A tryptophan on a strand of the target, a bacterial Fis family transcriptional regulator, lies in the middle of the site considered here. On one side of it runs a helix rich in charged and polar residues, and on the other sit several acidic residues and a second tryptophan. The binder is a 93-residue minibinder that meets this surface with its sheet, its second helix and nearby loops.

Target sequence: MPSSKREQARTDRRLVSALTHACETAKAEMPGFCWLTHEVDYAAFPASLQVVWVFDTLADKNAALARGLVERMIGLTVEALDDAQVSLSNPSAHVHVDCEELCLRENAGDWQQRIKRKYARRG

Starting binder sequence: RYLALFEALSPRTERRIRRAAREGKLELEVYVKDDDDGDPRLVMSRPVGSAEALAAAVEAAVRRARRRGLDRVHWYLHYSDGHLRLILLLSAQ

Structure prediction before any mutation:
């Protein structure tokens, strides 16, 4: 559990760096992939960490799932977390696939609302 | 090439950036990693008032980094505390 604001900031910088690399890899490999983001509550870290991989359309998301790319996204996430020195007991439970089209349809495009409702965890 | 950033974004993602800017909720965070083994250093964190100002700030940061041999440019979006943050990571190749 991060015990100070300084330690939390250091962890955040490591996560940002590692996830940025994972994101660039996905941009090169995955049709329709747009961006990724993460959610952390440091009061319950690392269990609260959630990583959301975002595609443009529902069709793009479904094509990626049909091709089994979720396993690639989990693998890239695990590599990024290892680089950031973050250990999760079940990484697949912390990796989510979503798309802008669904956020627009279901949350009027409000990703903060969608992330808080669907992916935020109190660990 | 800051315009390449926006050309690589989907229209929905670009609209999201523009909305956050209009609402005063858009921020730029710039990180520098001088070597592969070091922790990245946060060198800039500030609000940005428009998508155009964001693109200009990214271009300026990339130009400065290139003069220092930091040619690798990565970025992603991060939602935190109701703000949209463009994270720019500048590193050596």
């Amino acid at each position: 559990m991060p015990s100070s604001k300084r330690e939390q900031a250091r962890t955040d910088r490591r996560l940002v760096s590692a996830l940025t690399h994972a994101c660039e890899t996905a941009k090169a490999e995955m049709p329709g992939f747009c961006w990724l983001t993460h959610e952390v509550d440091y009061a319950a870290f690392p269990a609260s960490l959630q990583v959301v991989w975002v595609f443009d359309t529902l069709a793009d998301k479904n094509a990626a799932l049909a091709r089994g790319l979720v396993e690639r996204m989990i693998g890239l996430t695990v590599e990024a977390l290892d680089d950031a020195q973050v250990s999760l007991s079940n990484p697949s439970a912390h990796v989510h696939v979503d798309c802008e089209e669904l956020c627009l349809r279901e949350n009027a495009g409000d990703w903060q609302q969608r992330i808080k409702r669907k992916y935020a965890r109190r660990g | 090439r800051y315009l390449a950033l926006f050309e690589a974004l989907s229209p929905r993602t670009e609209r999201r950036i523009r909305r956050a800017a209009r609402e005063g909720k858009l921020e730029l965070e710039v990180y520098v990693k001088d070597d592969d083994d070091g922790d990245p250093r946060l060198v800039m964190s500030r609000p940005v008032g428009s998508a155009e100002a964001l693109a200009a700030a990214v271009e300026a940061a990339v130009r400065r980094a290139r003069r220092r041999g930091l040619d690798r440019v990565h970025w992603y979006l991060h939602y935190s505390d109701g703000h949209l943050r463009l994270i720019l990571l500048l590193s050596a190749q």

All structures and effects described here come from computation, and none was measured by experiment. Each design is compared with the parent sequence, meaning the best one up to that point.

## Design 1: H78L/Y79F

Both mutations lie in binder strand 3, where H78 rests against target H38, and Y79 touches target W35 and W111 while its backbone hydrogen-bonds to T37. The short version for H78L/Y79F: likely much better binding. L78 still meets target H38, and F79 lies against target W35, T37, W111 and Q112. Less polar side chains may suit this aromatic surface, although the pair does not separate their contributions. Both are carried forward.

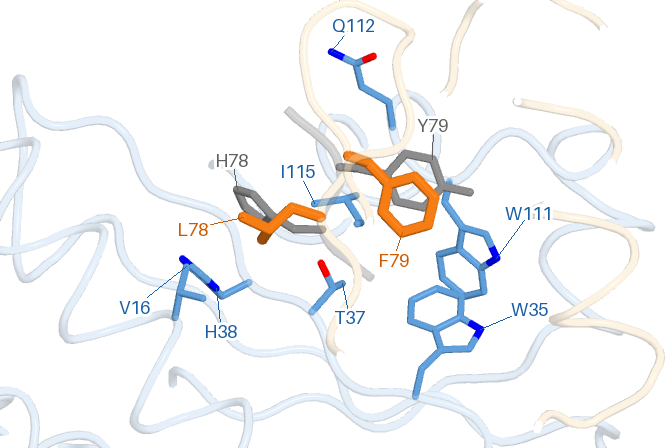
H78L and Y79F near target W35, T37, H38, W111 and Q112, with old side chains in gray, new ones in orange and target residues in blue. Throughout, dashed lines are the polar contacts of just the one model drawn; a bond that most other predictions lack is treated as absent in the text.

## Design 2: D39Q/W75F

Binder loop residue D39 forms a salt bridge with target R14, and W75, in strand 3, leans on target K27 and W35. D39Q/W75F reads as a large predicted loss in affinity. The binder shifts, Q39 touches target R14 without a charge pair, and F75 only grazes the target helix. Either change could be responsible.

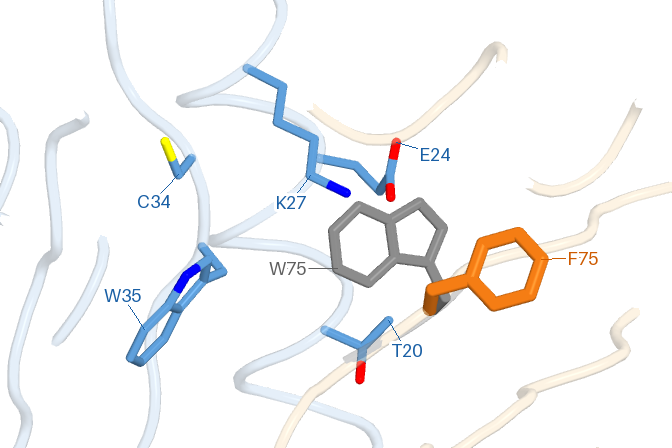
W75F with target T20, E24, K27 and W35.

## Design 3: Y31F/P40A

Y31, in binder strand 1, contacts target R13. Binder loop residue P40 sits against target R13 and S17, with a backbone hydrogen bond to the arginine. In this binder, Y31F/P40A is predicted to reduce binding. F31 keeps its contact, whereas A40 scarcely reaches the target and loses the hydrogen bond. This points toward the proline, though neither mutation is isolated.

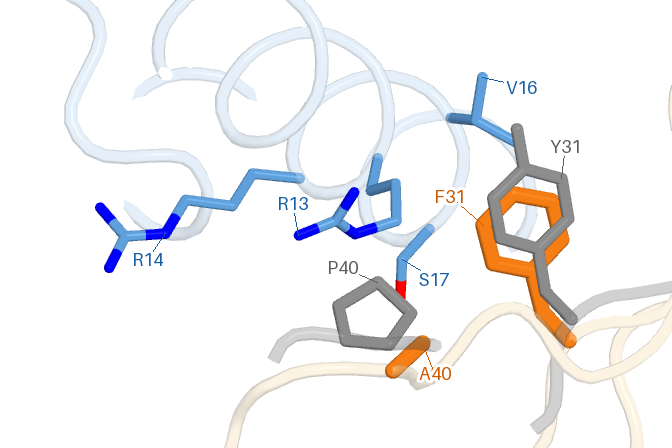
Y31F and P40A with target R13, R14, V16 and S17.

## Design 4: W75F

Binder W75, which touches target K27 and W35, now changes alone. Upon W75F, the complex is expected to form much less readily. The phenyl ring makes only glancing contact with target T20, C23, E24 and K27, so aromatic character alone appears insufficient here. This mutation could account for much of the loss in design 2.

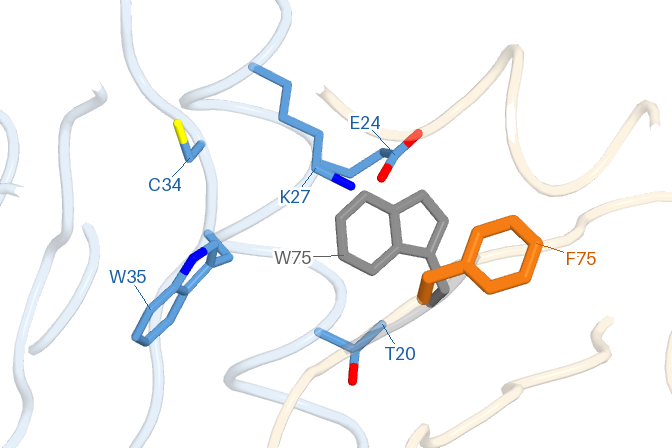
W75F beside target T20, E24, K27, C34 and W35.

## Design 5: H74F

H74, in binder strand 3, lies against T20 and E24 of the target helix. If H74F is introduced, the computed verdict for binding is impairment. F74 keeps those neighbors and adds target H21, while binder F79 loses target Q112. The added contact brings no benefit, perhaps because a bulky nonpolar ring is poorly matched to this polar stretch.

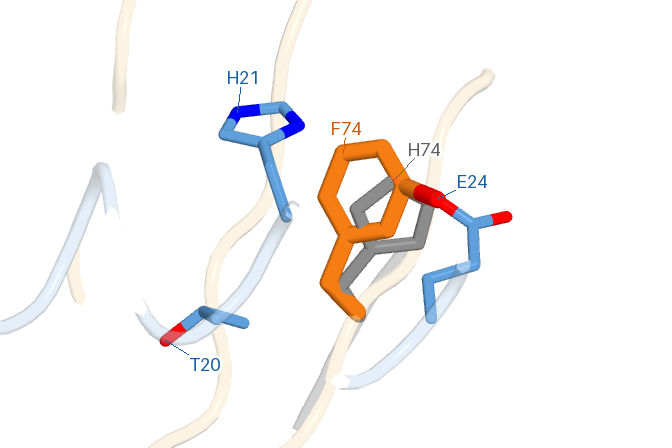
H74F with target T20, H21 and E24.

## Design 6: P40L

Leucine replaces binder P40, the loop residue that meets target R13 and S17. In the model, P40L disfavors binding to the target. L40 touches the same residues but lacks the backbone hydrogen bond to R13, and neighboring binder D39 loses its salt bridge with target R14. Proline's restricted backbone probably holds the loop in a shape that allows these interactions.

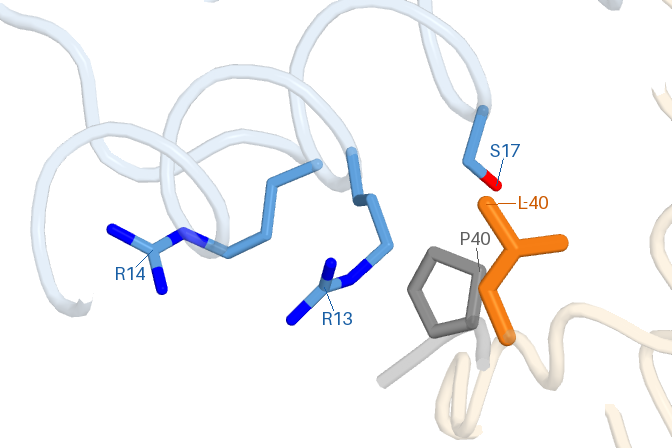
P40L with target R13, R14 and S17.

## Design 7: Y76S

Y76, in binder strand 3, reaches target L19, T20, L36, T37 and H38, and hydrogen-bonds to both the side chain and backbone of H38. In short, Y76S gives better predicted binding. S76 touches and hydrogen-bonds to target T20, while binder Y31, D39 and P40 gain contacts with target V16, R10 and R14, respectively. A smaller side chain may let the binder settle more comfortably against the target helix. Y76S joins the parent sequence.

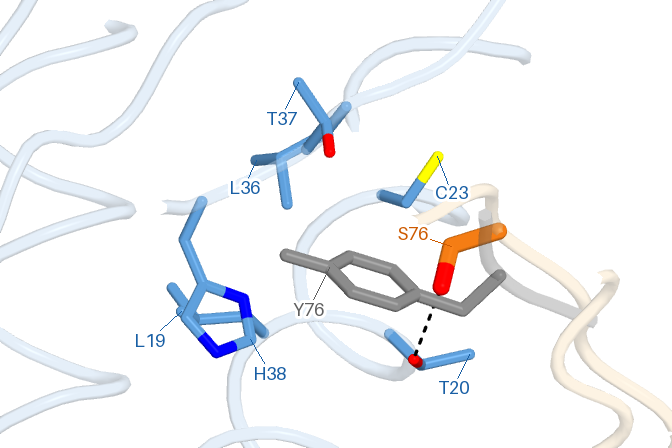
Y76S with target L19, T20, C23, L36 and H38.

## Design 8: F79Y

This mutation returns tyrosine to binder position 79, where phenylalanine contacts target W35, T37, W111 and Q112. The computed reading of F79Y is a loss in affinity. Y79 stays against the tryptophans and forms a backbone hydrogen bond to target T37, but binder L77 loses its own bond to that residue. The hydroxyl seems unwelcome here, which suggests that Y79F contributes to the gain in design 1.

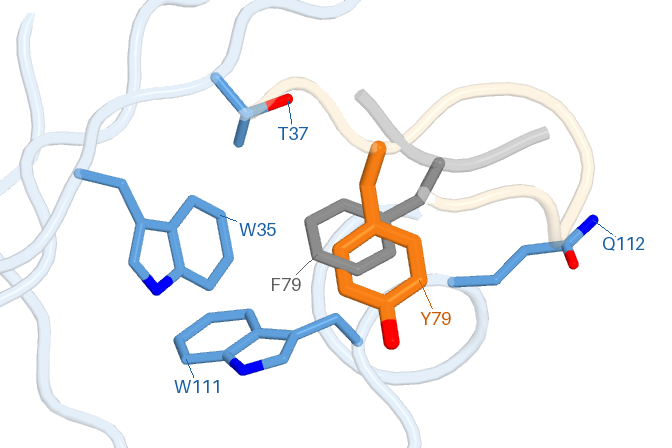
F79Y with target W35, T37, W111 and Q112.

## Design 9: F79H

Histidine takes the place of binder F79, next to target W35 and W111. In this binder, F79H is predicted to reduce binding sharply. H79 retains the phenylalanine's neighbors and adds a backbone hydrogen bond with target L36, so its own contacts do not explain the loss. Taken with F79Y, the result suggests a cost to burying polar atoms beside the tryptophans.

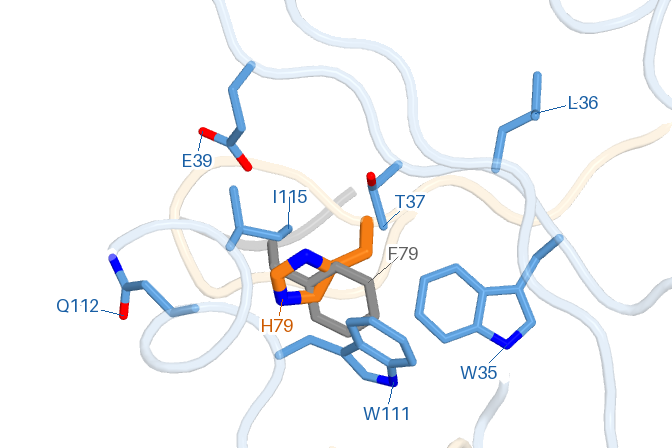
F79H with target W35, L36, T37, W111 and Q112.

## Design 10: R16H/L42F

R16, in binder helix 2, forms a salt bridge with target E100 and a hydrogen bond to the backbone of target G109. L42, in binder strand 2, just brushes target R13. Upon R16H/L42F, the modelled complex forms less readily. H16 hydrogen-bonds to target E100, G109 and W111, and F42 rests on R13, but the salt bridge is gone, as is the bond from binder P40 to target R13. Either loss may matter.

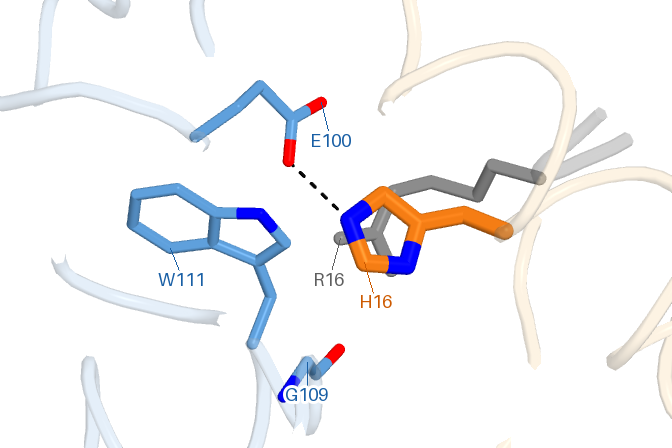
R16H with target E100, G109 and W111.

## Design 11: R16A

Binder R16, the partner of target E100 and G109, is changed by itself. With R16A introduced, the predicted verdict for binding is severe impairment. A16 has no lasting contact with the target, and binder L77 loses its backbone bond to target T37. A methyl group is probably too short to engage this part of the site.

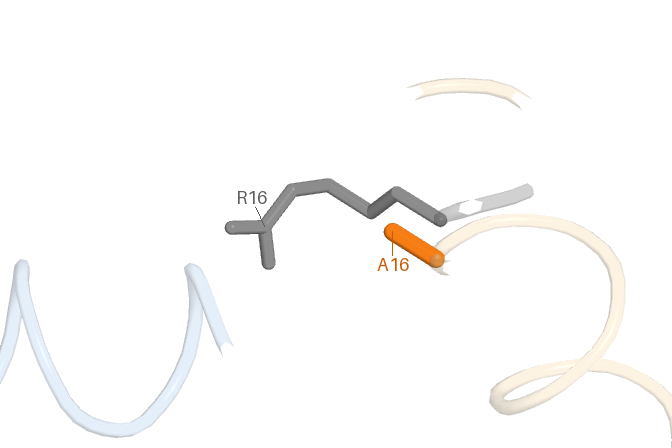
R16A, with the old binder laid onto the new pose and no target residue close enough to be drawn.

## Design 12: S10G/F79Y

Binder loop residue S10 makes only faint contact with target C34, while binder F79 sits among target W35, T37, W111 and Q112. S10G/F79Y is computed to disfavor binding to the target. G10 skims target D56, and Y79 again gains a backbone bond to target T37 as binder L77 loses one. The resemblance to design 8 suggests that the tyrosine is enough to explain the result.

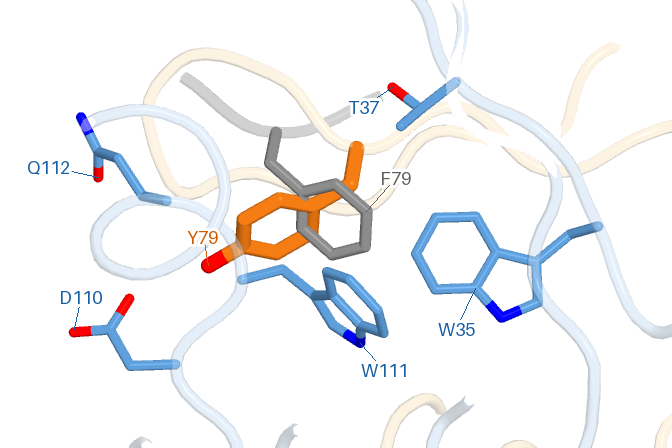
F79Y with target W35, T37, D110, W111 and Q112.

## Design 13: P40W/G82E

Both positions are in binder loops: P40 lies against target R13, R14 and S17, and the G82 backbone hydrogen-bonds to target Q112. The short version for P40W/G82E: much worse predicted binding. The binder moves on the target, W40 hardly reaches S17, and E82 touches Q112 without the hydrogen bond. Binder D39 also loses its salt bridge, as with P40L, so a disturbed loop is a plausible cause, though G82E may contribute.

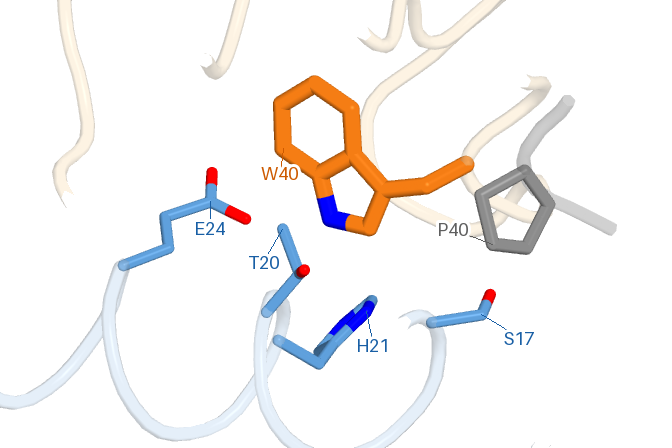
P40W with target S17, T20, H21 and E24, the old binder laid onto the new pose.

## Design 14: P11E/S80N

P11, in binder helix 2, has no persistent target contact, and S80, in strand 3, only brushes target Q112. The modelled reading of P11E/S80N is a loss in affinity. Neither new residue engages the target steadily, yet binder T13 and W75 both lose touch with target W35. The effect may be indirect, and the contacts do not reveal its cause.

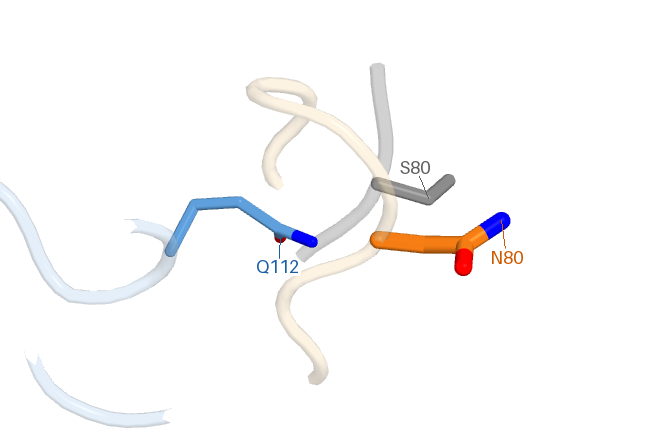
S80N with target Q112.

## Design 15: W75T/L77Q

In binder strand 3, W75 contacts target K27 and W35, and L77 also contacts W35. Their backbones hydrogen-bond to target K27 and T37, respectively. In this binder, W75T/L77Q is not expected to alter binding appreciably. Both backbone bonds survive, Q77 still lies on target W35, and T75 adds a side-chain hydrogen bond to K27. That bond, which phenylalanine cannot make, may offset the missing indole, although Q77 could also compensate. The parent sequence is kept.

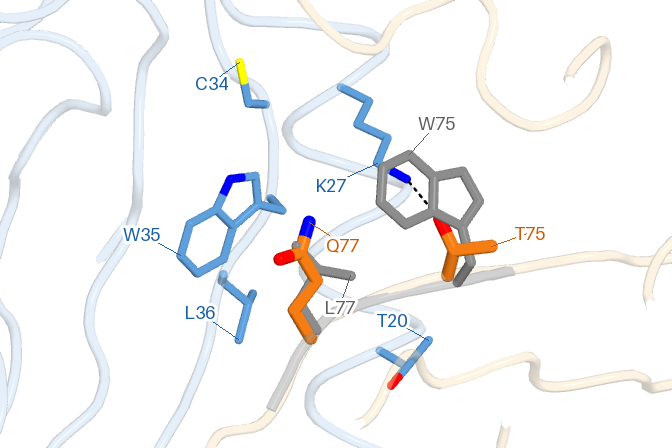
W75T and L77Q with target T20, K27, W35 and L36.

## Design 16: R12F/H74G

R12, in binder helix 2, forms a salt bridge with target D56 and touches E100, while binder H74 rests on target H21 and E24. Upon R12F/H74G, the complex is predicted to form more readily. F12 spreads across target D56, E100, E101 and L104, and G74 makes little contact. Binder S10 and T13 gain hydrogen bonds to target D56 and W35, respectively. Broader packing at position 12, less bulk at 74, or both may outweigh the lost charge pair. Both mutations are carried forward.

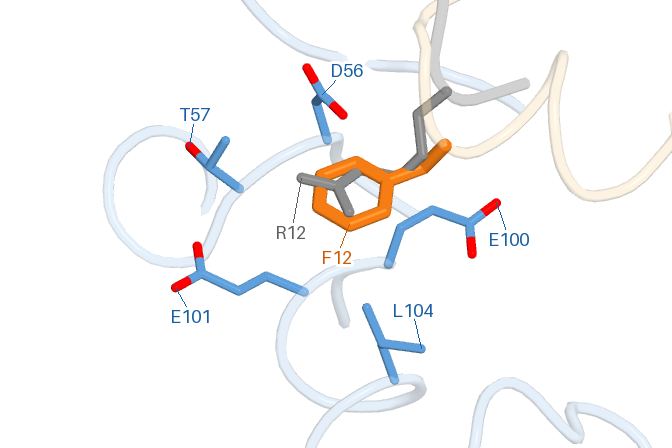
R12F with target D56, T57, E100, E101 and L104.

## Design 17: W75E

Binder W75 now lies against target K27 and W35, with backbone hydrogen bonds to E24 and K27. If W75E is introduced, the expected verdict for binding is strong impairment. E75 keeps the backbone bonds but loses the packing and brings a negative charge close to target E24. Repulsion is a likely reason why it fares worse than the uncharged threonine of design 15.

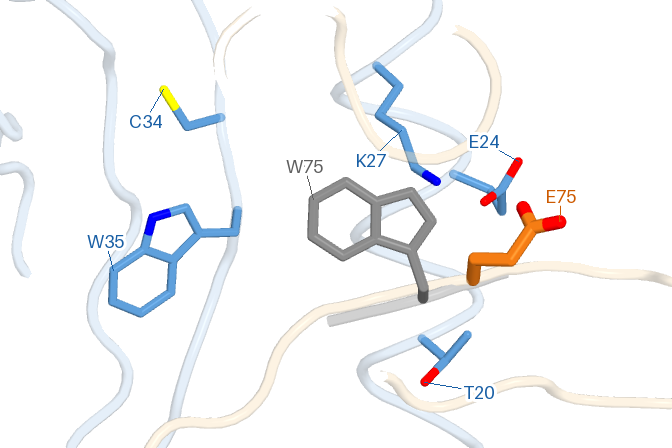
W75E with target T20, E24, K27 and W35.

## Design 18: F12H/R16V

In binder helix 2, F12 covers target D56, E100, E101 and L104, and R16 engages target E100, G109 and W111. F12H/R16V has a roughly neutral predicted influence on binding. H12 touches only target E100 and V16 only W111, while binder R19 gains a hydrogen bond to the backbone of target A108 and binder F79 reaches target I115. These contacts may compensate, and the salt bridge appears dispensable in this setting. Neither mutation is retained.

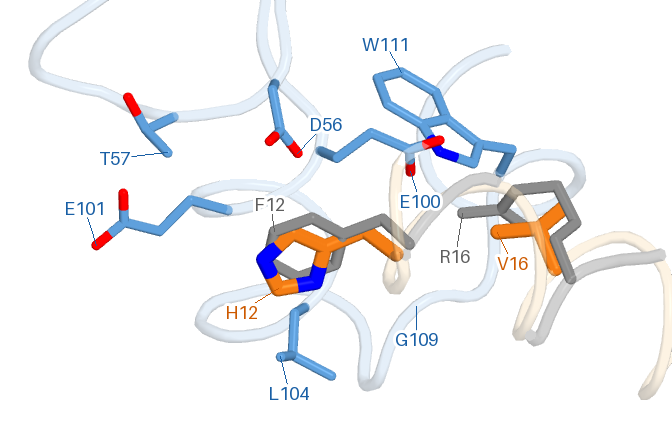
F12H and R16V with target D56, E100, L104, G109 and W111.

## Design 19: S76N

Binder S76 hydrogen-bonds to target T20 and also touches C23. In short, the prediction for S76N is no real change in binding. N76 contacts target T20, C23 and L36 and hydrogen-bonds to the L36 backbone, while binder L77 loses its bond to that backbone. The exchange looks about even, suggesting that either compact polar residue fits. Serine stays.

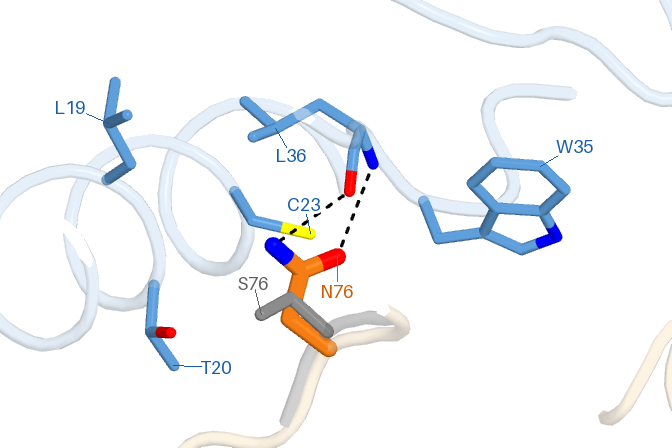
S76N with target L19, T20, C23, W35 and L36.

## The best sequence and the target's preferences

Design 16 is the best overall. It differs from the start by R12F/H74G/Y76S/H78L/Y79F, is predicted to bind far better, and has a confidently modelled interface.

Final binder sequence: RYLALFEALSPFTERRIRRAAREGKLELEVYVKDDDDGDPRLVMSRPVGSAEALAAAVEAAVRRARRRGLDRVGWSLLFSDGHLRLILLLSAQ

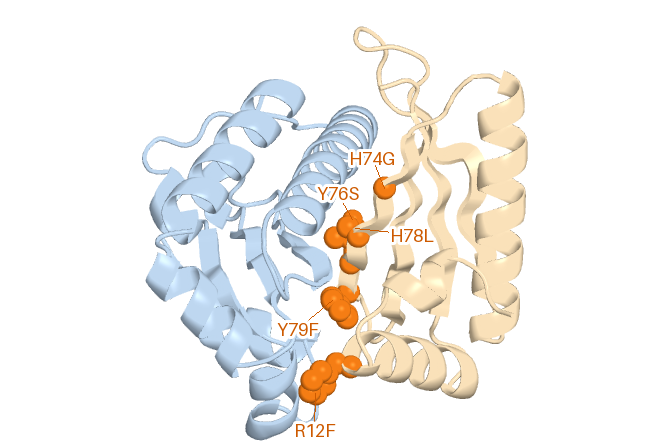
The whole final complex, with the target in pale blue, the binder in pale orange and the side chains that differ from the start as orange spheres.

The predictions favor an interface built around binder strand 3, whose backbone bonds to target L36 and T37. Position 79 does best with a nonpolar phenyl ring against target W35 and W111, and position 76 with a compact polar residue, serine or asparagine, near target T20. Tryptophan at 75 serves to span target K27 and W35, although threonine is tolerated together with L77Q. Leucine at 78 and glycine at 74 belong to the best sequence, but each arrives with another mutation and cannot be credited alone.

On one flank, the predictions favor proline at binder position 40, which appears to position D39 for its salt bridge with target R14. On the other, they favor helix 2 side chains that reach the surface around target E100 and W111. Phenylalanine at 12 with arginine at 16 does this, and histidine with valine does about as well.

The changes to avoid, as computed, are a polar ring at binder position 79, tyrosine at 76, phenylalanine or glutamate at 75, phenylalanine at 74, alanine at 16 and replacement of the proline at 40. Several of these keep or even add contacts, so a side chain's fit in size, polarity and charge seems a better guide than how much of the target it touches.